Replacements in a nanobody designed against a RelE/StbE family toxin

The target is an addiction module toxin of the RelE/StbE family, from an uncultured archaeon.

Target sequence: MEYQIIWSIKAADQMRSFDRSVAKRIHEKVDQLYQNPERFVEKLVRYPYYRLRVGDYRVILDIKHESVRILILKVGHRSKIYER

Starting nanobody, numbered sequentially along the chain: QVKLEESGGGLVQAGRSLRLSCAASEHIFNFYKVGWFRQAPGKERESVAVIGPFDGSTSYADSVKGRFTISRDNAKKTLYLQMNSLKPEDTAVYYCAASGSSRSSFPSWGQGTQVTVSS

Computed backbone of the complex, before any changes:
Amino acid sequence: MEYQIIWSIKAADQMRSFDRSVAKRIHEKVDQLYQNPERFVEKLVRYPYYRLRVGDYRVILDIKHESVRILILKVGHRSKIYER
Amino acid sequence: QVKLEESGGGLVQAGRSLRLSCAASEHIFNFYKVGWFRQAPGKERESVAVIGPFDGSTSYADSVKGRFTISRDNAKKTLYLQMNSLKPEDTAVYYCAASGSSRSSFPSWGQGTQVTVSS
């Protein structure tokens, strides 16, 4: 089963703010989610979303199993990712 | 959802050039995989050219190598296909496509633009 990966406008804007090497590394790890995403993500305790860890960065995402889609909601440094 | 709209198709003489454009409803960001596909009457749809994320590697069908060039302009939110030295066998409906993953297939497609190459 192959998941469609969709980047929100917020997540895309955040990716553009990172160094190219950081953005590339995050993208490569997100690519791994296209099959068996549950192998790579952690369910968040306080929210109905998942987290992917990439070094000091975090990717917050939603997995829509019924439509086989992964929505990349936001990306940021671990010290800031949970702020508004 | 990414919406894609192709333009630039038409009737052109063999040996001449044509440039296709694909506008997106969202930014075609430098981290999207994007590509051009084509389907001639009675044939299966085939990949023509694909460009990966991050100044990514390009790949071309053998039948178009050296003649076609895929590119994108993130500031204009546009994907291009430059088609030089056109041949009658290039006649097809051309589609642009996009994926947020370099590993998955293409879930988002345009409606297509007709290219007809006369001898």

All structures and effects on binding described here are a computational model's estimates, and none has been measured.

1. Are the binder replacements H27Y and F54I deleterious to binding? Prediction: yes, deleterious. In the starting design, the binder's H27 in CDR1 only grazes target R16. F54 in CDR2 lies against target A23, K24 and H27, and its backbone hydrogen-bonds to target R20. The mutant cannot be placed reliably on the target. Losing the broad aromatic ring is a plausible cause, but the two replacements are not separated. The starting design remains the running best.

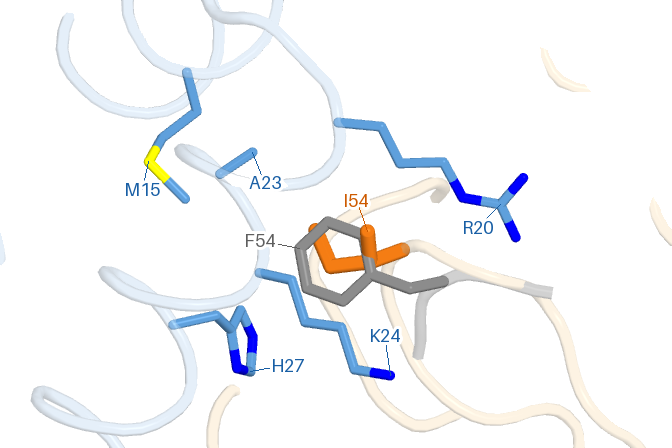
F54I beside target M15, R20, A23, K24 and H27, with the old side chain in gray, the new one in orange and target residues in blue. The close-ups each come from a single predicted structure, whose polar contacts are dashed; the discussion ignores those that don't recur across predictions.

2. Does the binder bind the target better with F29L and R103S? Prediction: yes, better. F29 in CDR1 rests on target A12 and R16, whereas L29 makes no lasting contact. In CDR3, R103 lies against target D31 and Y34, while the short S103 touches and hydrogen-bonds to target E2. The pose shifts: binder S99 and the G100 backbone now hydrogen-bond to target Q4, and binder S101 to the backbone of target Y3. The bonds from G100 to target W7 and from S101 to target D31 are lost. This rearrangement may explain the gain, though neither replacement can claim it alone. Both are carried forward in the new running best.

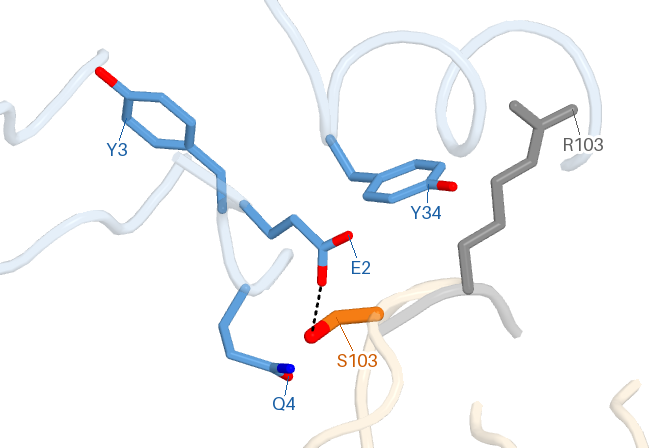
R103S near target E2, Y3, Q4 and Y34, with the old binder laid onto the new pose.

3. Should F54Y be considered a gain-of-binding mutant? Prediction: no, it loses a great deal of binding. Tyrosine adds only a hydroxyl to the ring that sits against target A23, K24 and H27, yet no dependable pose emerges. Perhaps this patch of helix has no room for the extra oxygen, or buries it without a hydrogen-bond partner.

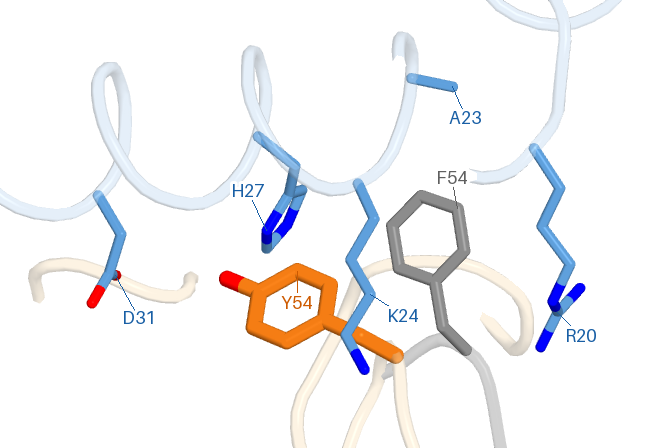
F54Y laid onto the earlier pose, with target R20, A23, K24, H27 and D31.

4. With P53S, does the binder become less sticky toward the target? Prediction: yes, far less sticky. P53 in CDR2 presses against target H27, and with serine the binder's placement becomes uncertain. Proline offers a small nonpolar surface and also restrains the backbone. Serine may therefore both give up a contact and loosen the loop that presents the binder's F54.

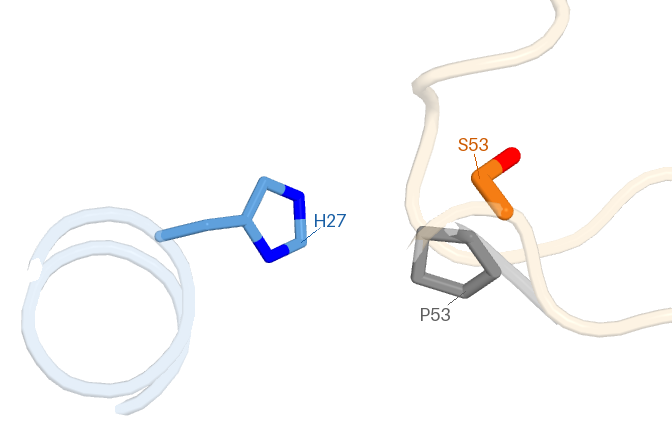
P53S laid onto the earlier pose, beside target H27.

5. How would P53F and S101T change the binder's engagement with the target? Prediction: they weaken it greatly. Phenylalanine puts a much larger ring where P53 meets target H27. Threonine adds a methyl branch to S101, which fits against target I5 and Y34 and hydrogen-bonds to the backbone of target Y3. Either site could become crowded, but there is no trustworthy pose to show which.

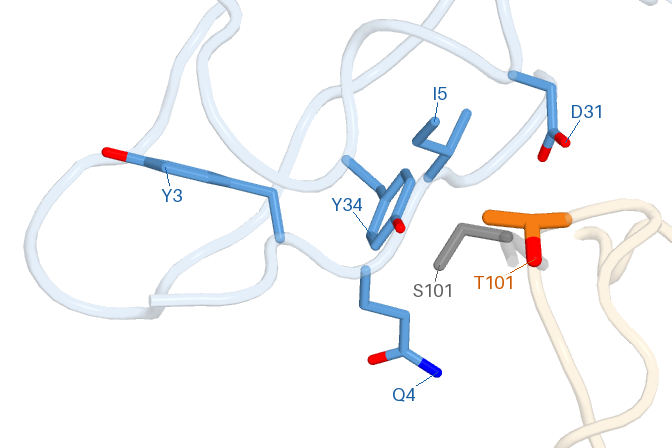
S101T with target Y3, Q4, I5, D31 and Y34.

6. Are S99R and G100S deleterious to binding of the target? Prediction: yes, severely. In the running best, both CDR3 residues hydrogen-bond to target Q4, the glycine through its backbone. R99 finds no stable partner, and S100 only brushes target I5 and D31. Binder S101 also lets go of target Y3, I5 and Y34. New hydrogen bonds form from binder S101 and S102 to target D31, and from binder S104 to target E2, but they apparently fail to make up for what the loop loses.

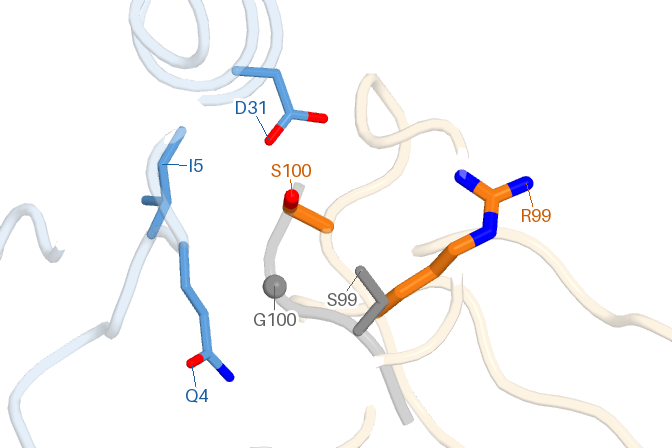
G100S and S99R with target Q4, I5 and D31.

7. Does the binder bind better with F31Y? Prediction: no, much worse. F31 in CDR1 nestles among target W7, A12, M15 and H27, and its backbone hydrogen-bonds to that histidine. The tyrosine mutant has no convincing placement. This pocket is largely nonpolar, so a hydroxyl at the tip of the ring probably brings unwelcome length, polarity or both.

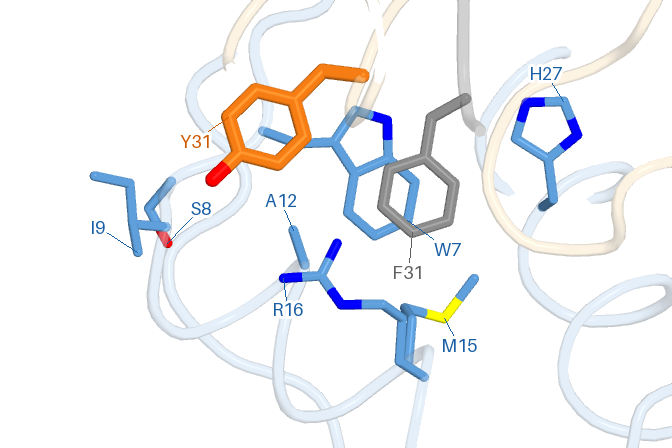
F31Y among target residues including W7, A12, M15, R16 and H27.

8. Should F31W with F54L count as a gain-of-binding mutant? Prediction: no, it loses binding by a wide margin. Tryptophan enlarges the side chain facing target W7, A12 and M15, while leucine removes the flat ring facing target A23, K24 and H27. The resulting complex is too uncertain to read. Overfilling the first site and underfilling the second are both reasonable guesses.

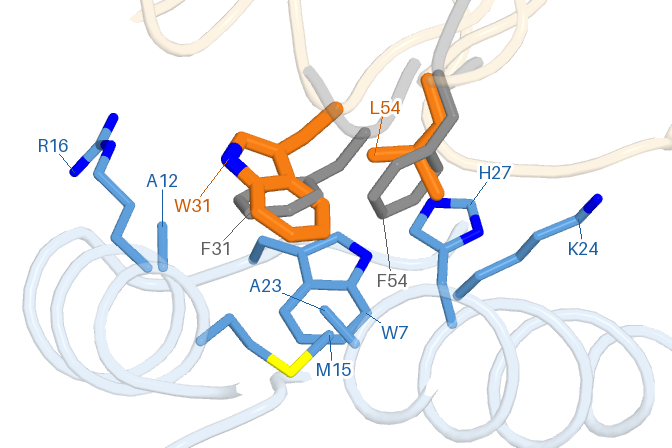
F31W and F54L with target W7, A12, M15, R16, A23, K24 and H27.

9. With F31M and G100H, does the binder become less sticky? Prediction: yes, less sticky. The flexible, nonpolar M31 still touches target W7, A12 and M15. It keeps the backbone hydrogen bond to target H27 but no longer packs against that residue. H100 leans on target Q4 and I5 in place of glycine's backbone bond to Q4, and the bonds from binder S99 to target Q4 and from binder S101 to target Y3 disappear. The disturbed CDR3 may be the larger cost, although methionine is not tested alone.

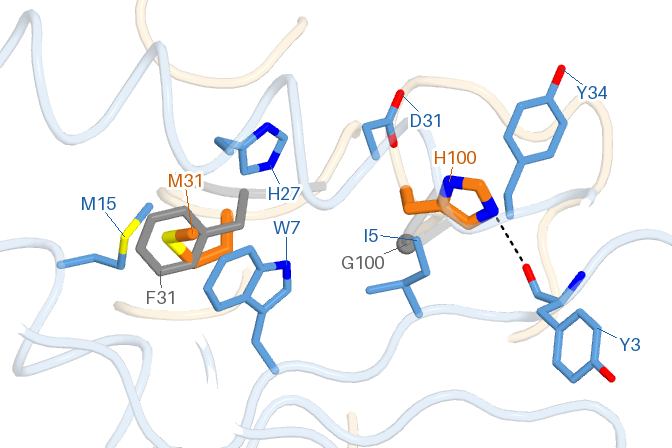
F31M and G100H with target Y3, I5, W7, M15, H27, D31 and Y34.

10. How would F54Q and S103K change engagement with the target? Prediction: they weaken it sharply. Glutamine puts a polar amide where F54 covers target A23, K24 and H27. Lysine replaces the serine that hydrogen-bonds to target E2. It could in principle pair with that acid, but no reliable pose supports the idea. The result is consistent with a need for phenylalanine at binder position 54, without clearing the lysine of blame.

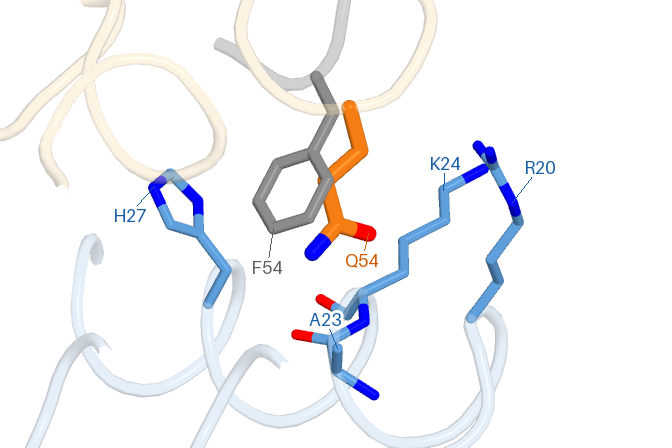
F54Q beside target R20, A23, K24 and H27.

11. Are F31L and S103R deleterious to binding? Prediction: no, they are advantageous. L31 keeps phenylalanine's contacts with target W7, A12, M15 and H27, including the backbone hydrogen bond, so this pocket seems not to need an aromatic ring. Restoring R103 trades target E2 for the original contacts with target D31 and Y34. The binder's G100 backbone again bonds to target W7, its S104 meets target Y34, and its S105 backbone bonds to target E2, while the CDR3 bonds to target Q4 and Y3 are lost. Either replacement could account for the gain, and both enter the running best alongside L29.

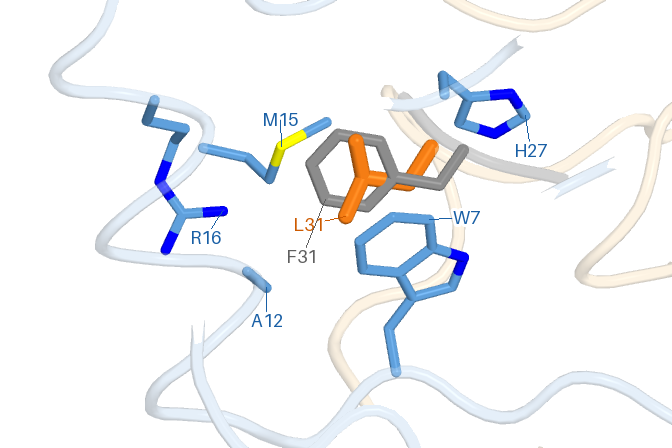
F31L among target W7, A12, M15, R16 and H27.

12. Does the binder bind the target better with F54L and S101L? Prediction: no, far worse. Leucine again replaces the ring lying on target A23, K24 and H27, and a second leucine replaces the small serine touching target I5. More hydrophobic surface beside an isoleucine sounds attractive, but the mutant settles into no credible pose. Position 101 may lack room, or the loss of F54 may outweigh any benefit.

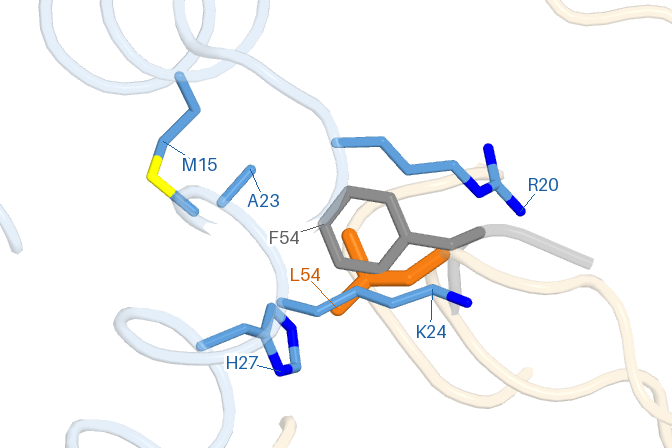
F54L laid onto the earlier pose, with target M15, R20, A23, K24 and H27.

13. Should L31E with P107M be considered a gain-of-binding mutant? Prediction: no, it loses binding heavily. Glutamate brings a charge to the site lined by target W7, A12 and M15, where shedding its water would probably be costly. Methionine replaces the rigid CDR3 proline that rests on target Q4. The mutant's contacts cannot be assigned with confidence, and both replacements could contribute.

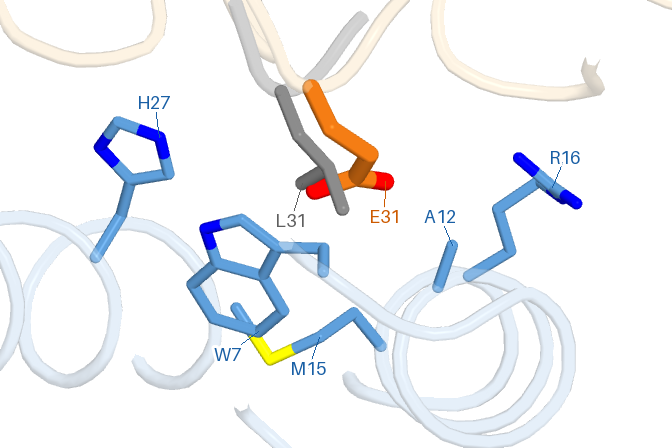
L31E among target W7, A12, M15, R16 and H27.

14. With P53V and G100E, does the binder become less sticky toward the target? Prediction: yes, much less sticky. Valine keeps the position facing target H27 nonpolar but lacks proline's backbone restraint. Glutamate adds bulk and charge where the G100 backbone comes close enough to hydrogen-bond to target W7. No clear binding arrangement results, possibly because one or both loops lose the shape they need.

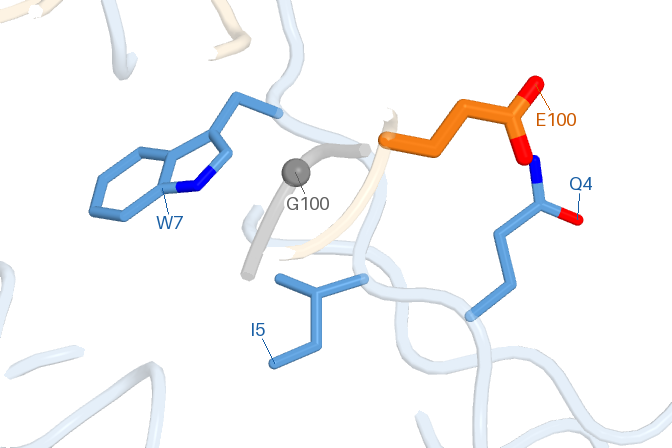
G100E beside target Q4, I5 and W7.

15. How would S101R and S105Q change the binder's engagement? Prediction: they weaken it greatly. S101 sits against target I5, and S105 hydrogen-bonds to target E2 through both backbone and side chain. The replacements are considerably longer, and the mutant's position on the target is unresolved. Both can donate hydrogen bonds, but short side chains may be what lets CDR3 lie close to this surface.

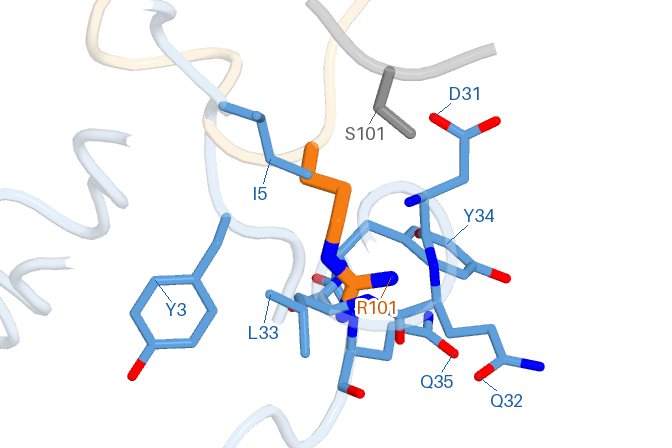
S101R laid onto the earlier pose, with target residues including Y3, I5, D31, Q32 and Y34.

16. Is G100K deleterious to binding of the target? Prediction: yes, highly deleterious. The glycine's backbone hydrogen-bonds to W7 in the target's strand, and lysine alone is enough to leave the binder without a dependable pose. Glycine probably permits a close approach or a backbone bend that a side chain obstructs. That would also fit the losses in the mutants carrying serine, histidine or glutamate here.

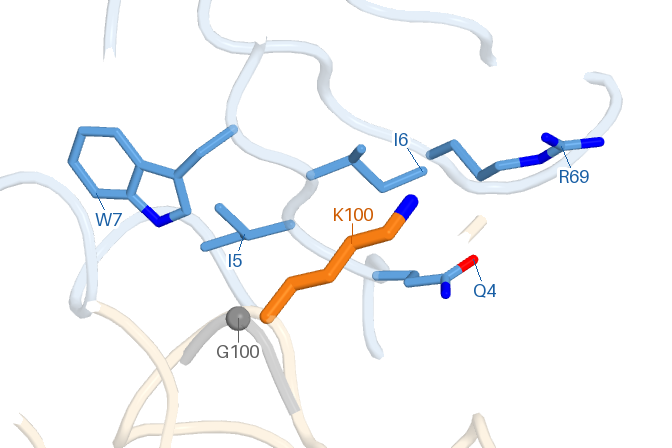
G100K laid onto the earlier pose, with target Q4, I5, I6, W7 and R69.

17. Does the binder bind better with L31V? Prediction: yes, better. Valine gives up leucine's packing against target H27, but keeps the backbone bond to it and still touches target W7, A12 and M15. Nearby, binder E26 and I28 now reach target I9, and the backbone of binder H27 hydrogen-bonds to target R16. The shorter nonpolar side chain seems to let more of CDR1 settle onto the target's helix. V31 is carried into the running best.

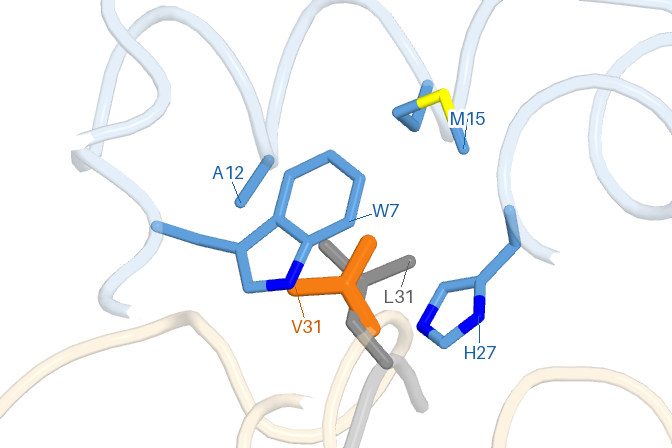
L31V among target W7, A12, M15 and H27.

18. Should Y32V with G100V be considered a gain-of-binding mutant? Prediction: no, it loses a great deal of binding. Both original residues hold target W7: Y32 in CDR1 lies against it and hydrogen-bonds to its backbone, while G100 bonds to it through its own backbone. Valine removes the ring and hydroxyl at one position and adds a branched side chain at the other. No reliable pose remains, plausibly because the grip on W7 fails.

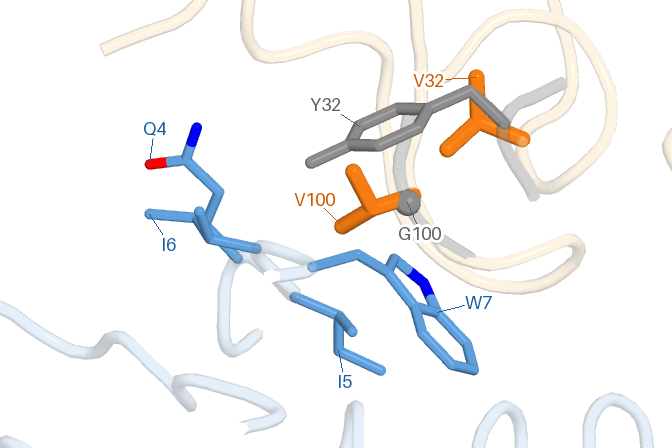
G100V and Y32V laid onto the earlier pose, with target Q4, I5, I6 and W7.

The best design overall is mutant 17, which differs from the start by F29L and F31V, with R103 restored. It is predicted to bind far better than the starting nanobody, and its modelled interface carries moderate confidence.

Final sequence: QVKLEESGGGLVQAGRSLRLSCAASEHILNVYKVGWFRQAPGKERESVAVIGPFDGSTSYADSVKGRFTISRDNAKKTLYLQMNSLKPEDTAVYYCAASGSSRSSFPSWGQGTQVTVSS

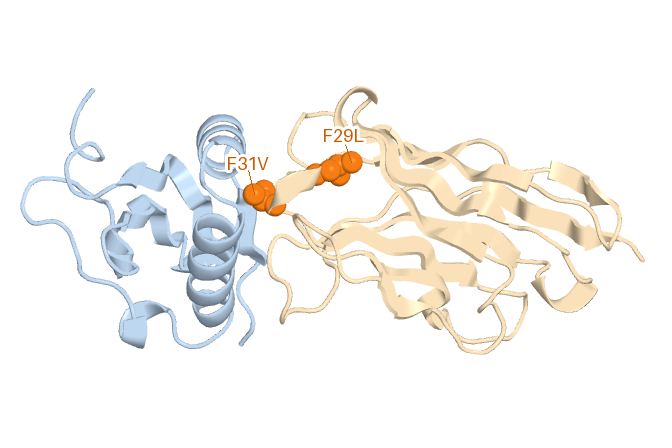
The whole final complex, with the target in pale blue, the binder in pale orange and the side chains that differ from the start as orange spheres.

What, then, does this target want from a binder? In CDR1, the predictions favor a compact nonpolar side chain at position 31, facing target W7, A12 and M15. Valine does best of those tried, while mutants with tyrosine, tryptophan or glutamate there fare very poorly. Around it, binder E26, H27, I28 and N30 cover target I9, A12 and R16, and binder Y32 offers its ring and hydroxyl to target W7. The binder's L29 is retained, but its own contribution is never isolated.

In CDR2, the predictions favor the rigid P53 and the plain aromatic ring of F54 against the target helix bearing A23, K24 and H27. Every mutant that alters either does worse, even when only a hydroxyl is added. Beside them, binder D55 forms a salt bridge with target R20 in the final model.

In CDR3, they favor glycine at 100 for its backbone bond to target W7, and small serines at 101, 102, 104 and 105 along target E2, I5, D31 and Y34. Binder R103 rests on target D31 and Y34, and binder P107 on target Q4. Of these positions only 100 is tested alone, so the other preferences are less certain. Overall, the predictions argue against bulk or charge at binder position 31, against replacing P53 or F54, and against larger side chains where CDR3 runs close to the target's strand.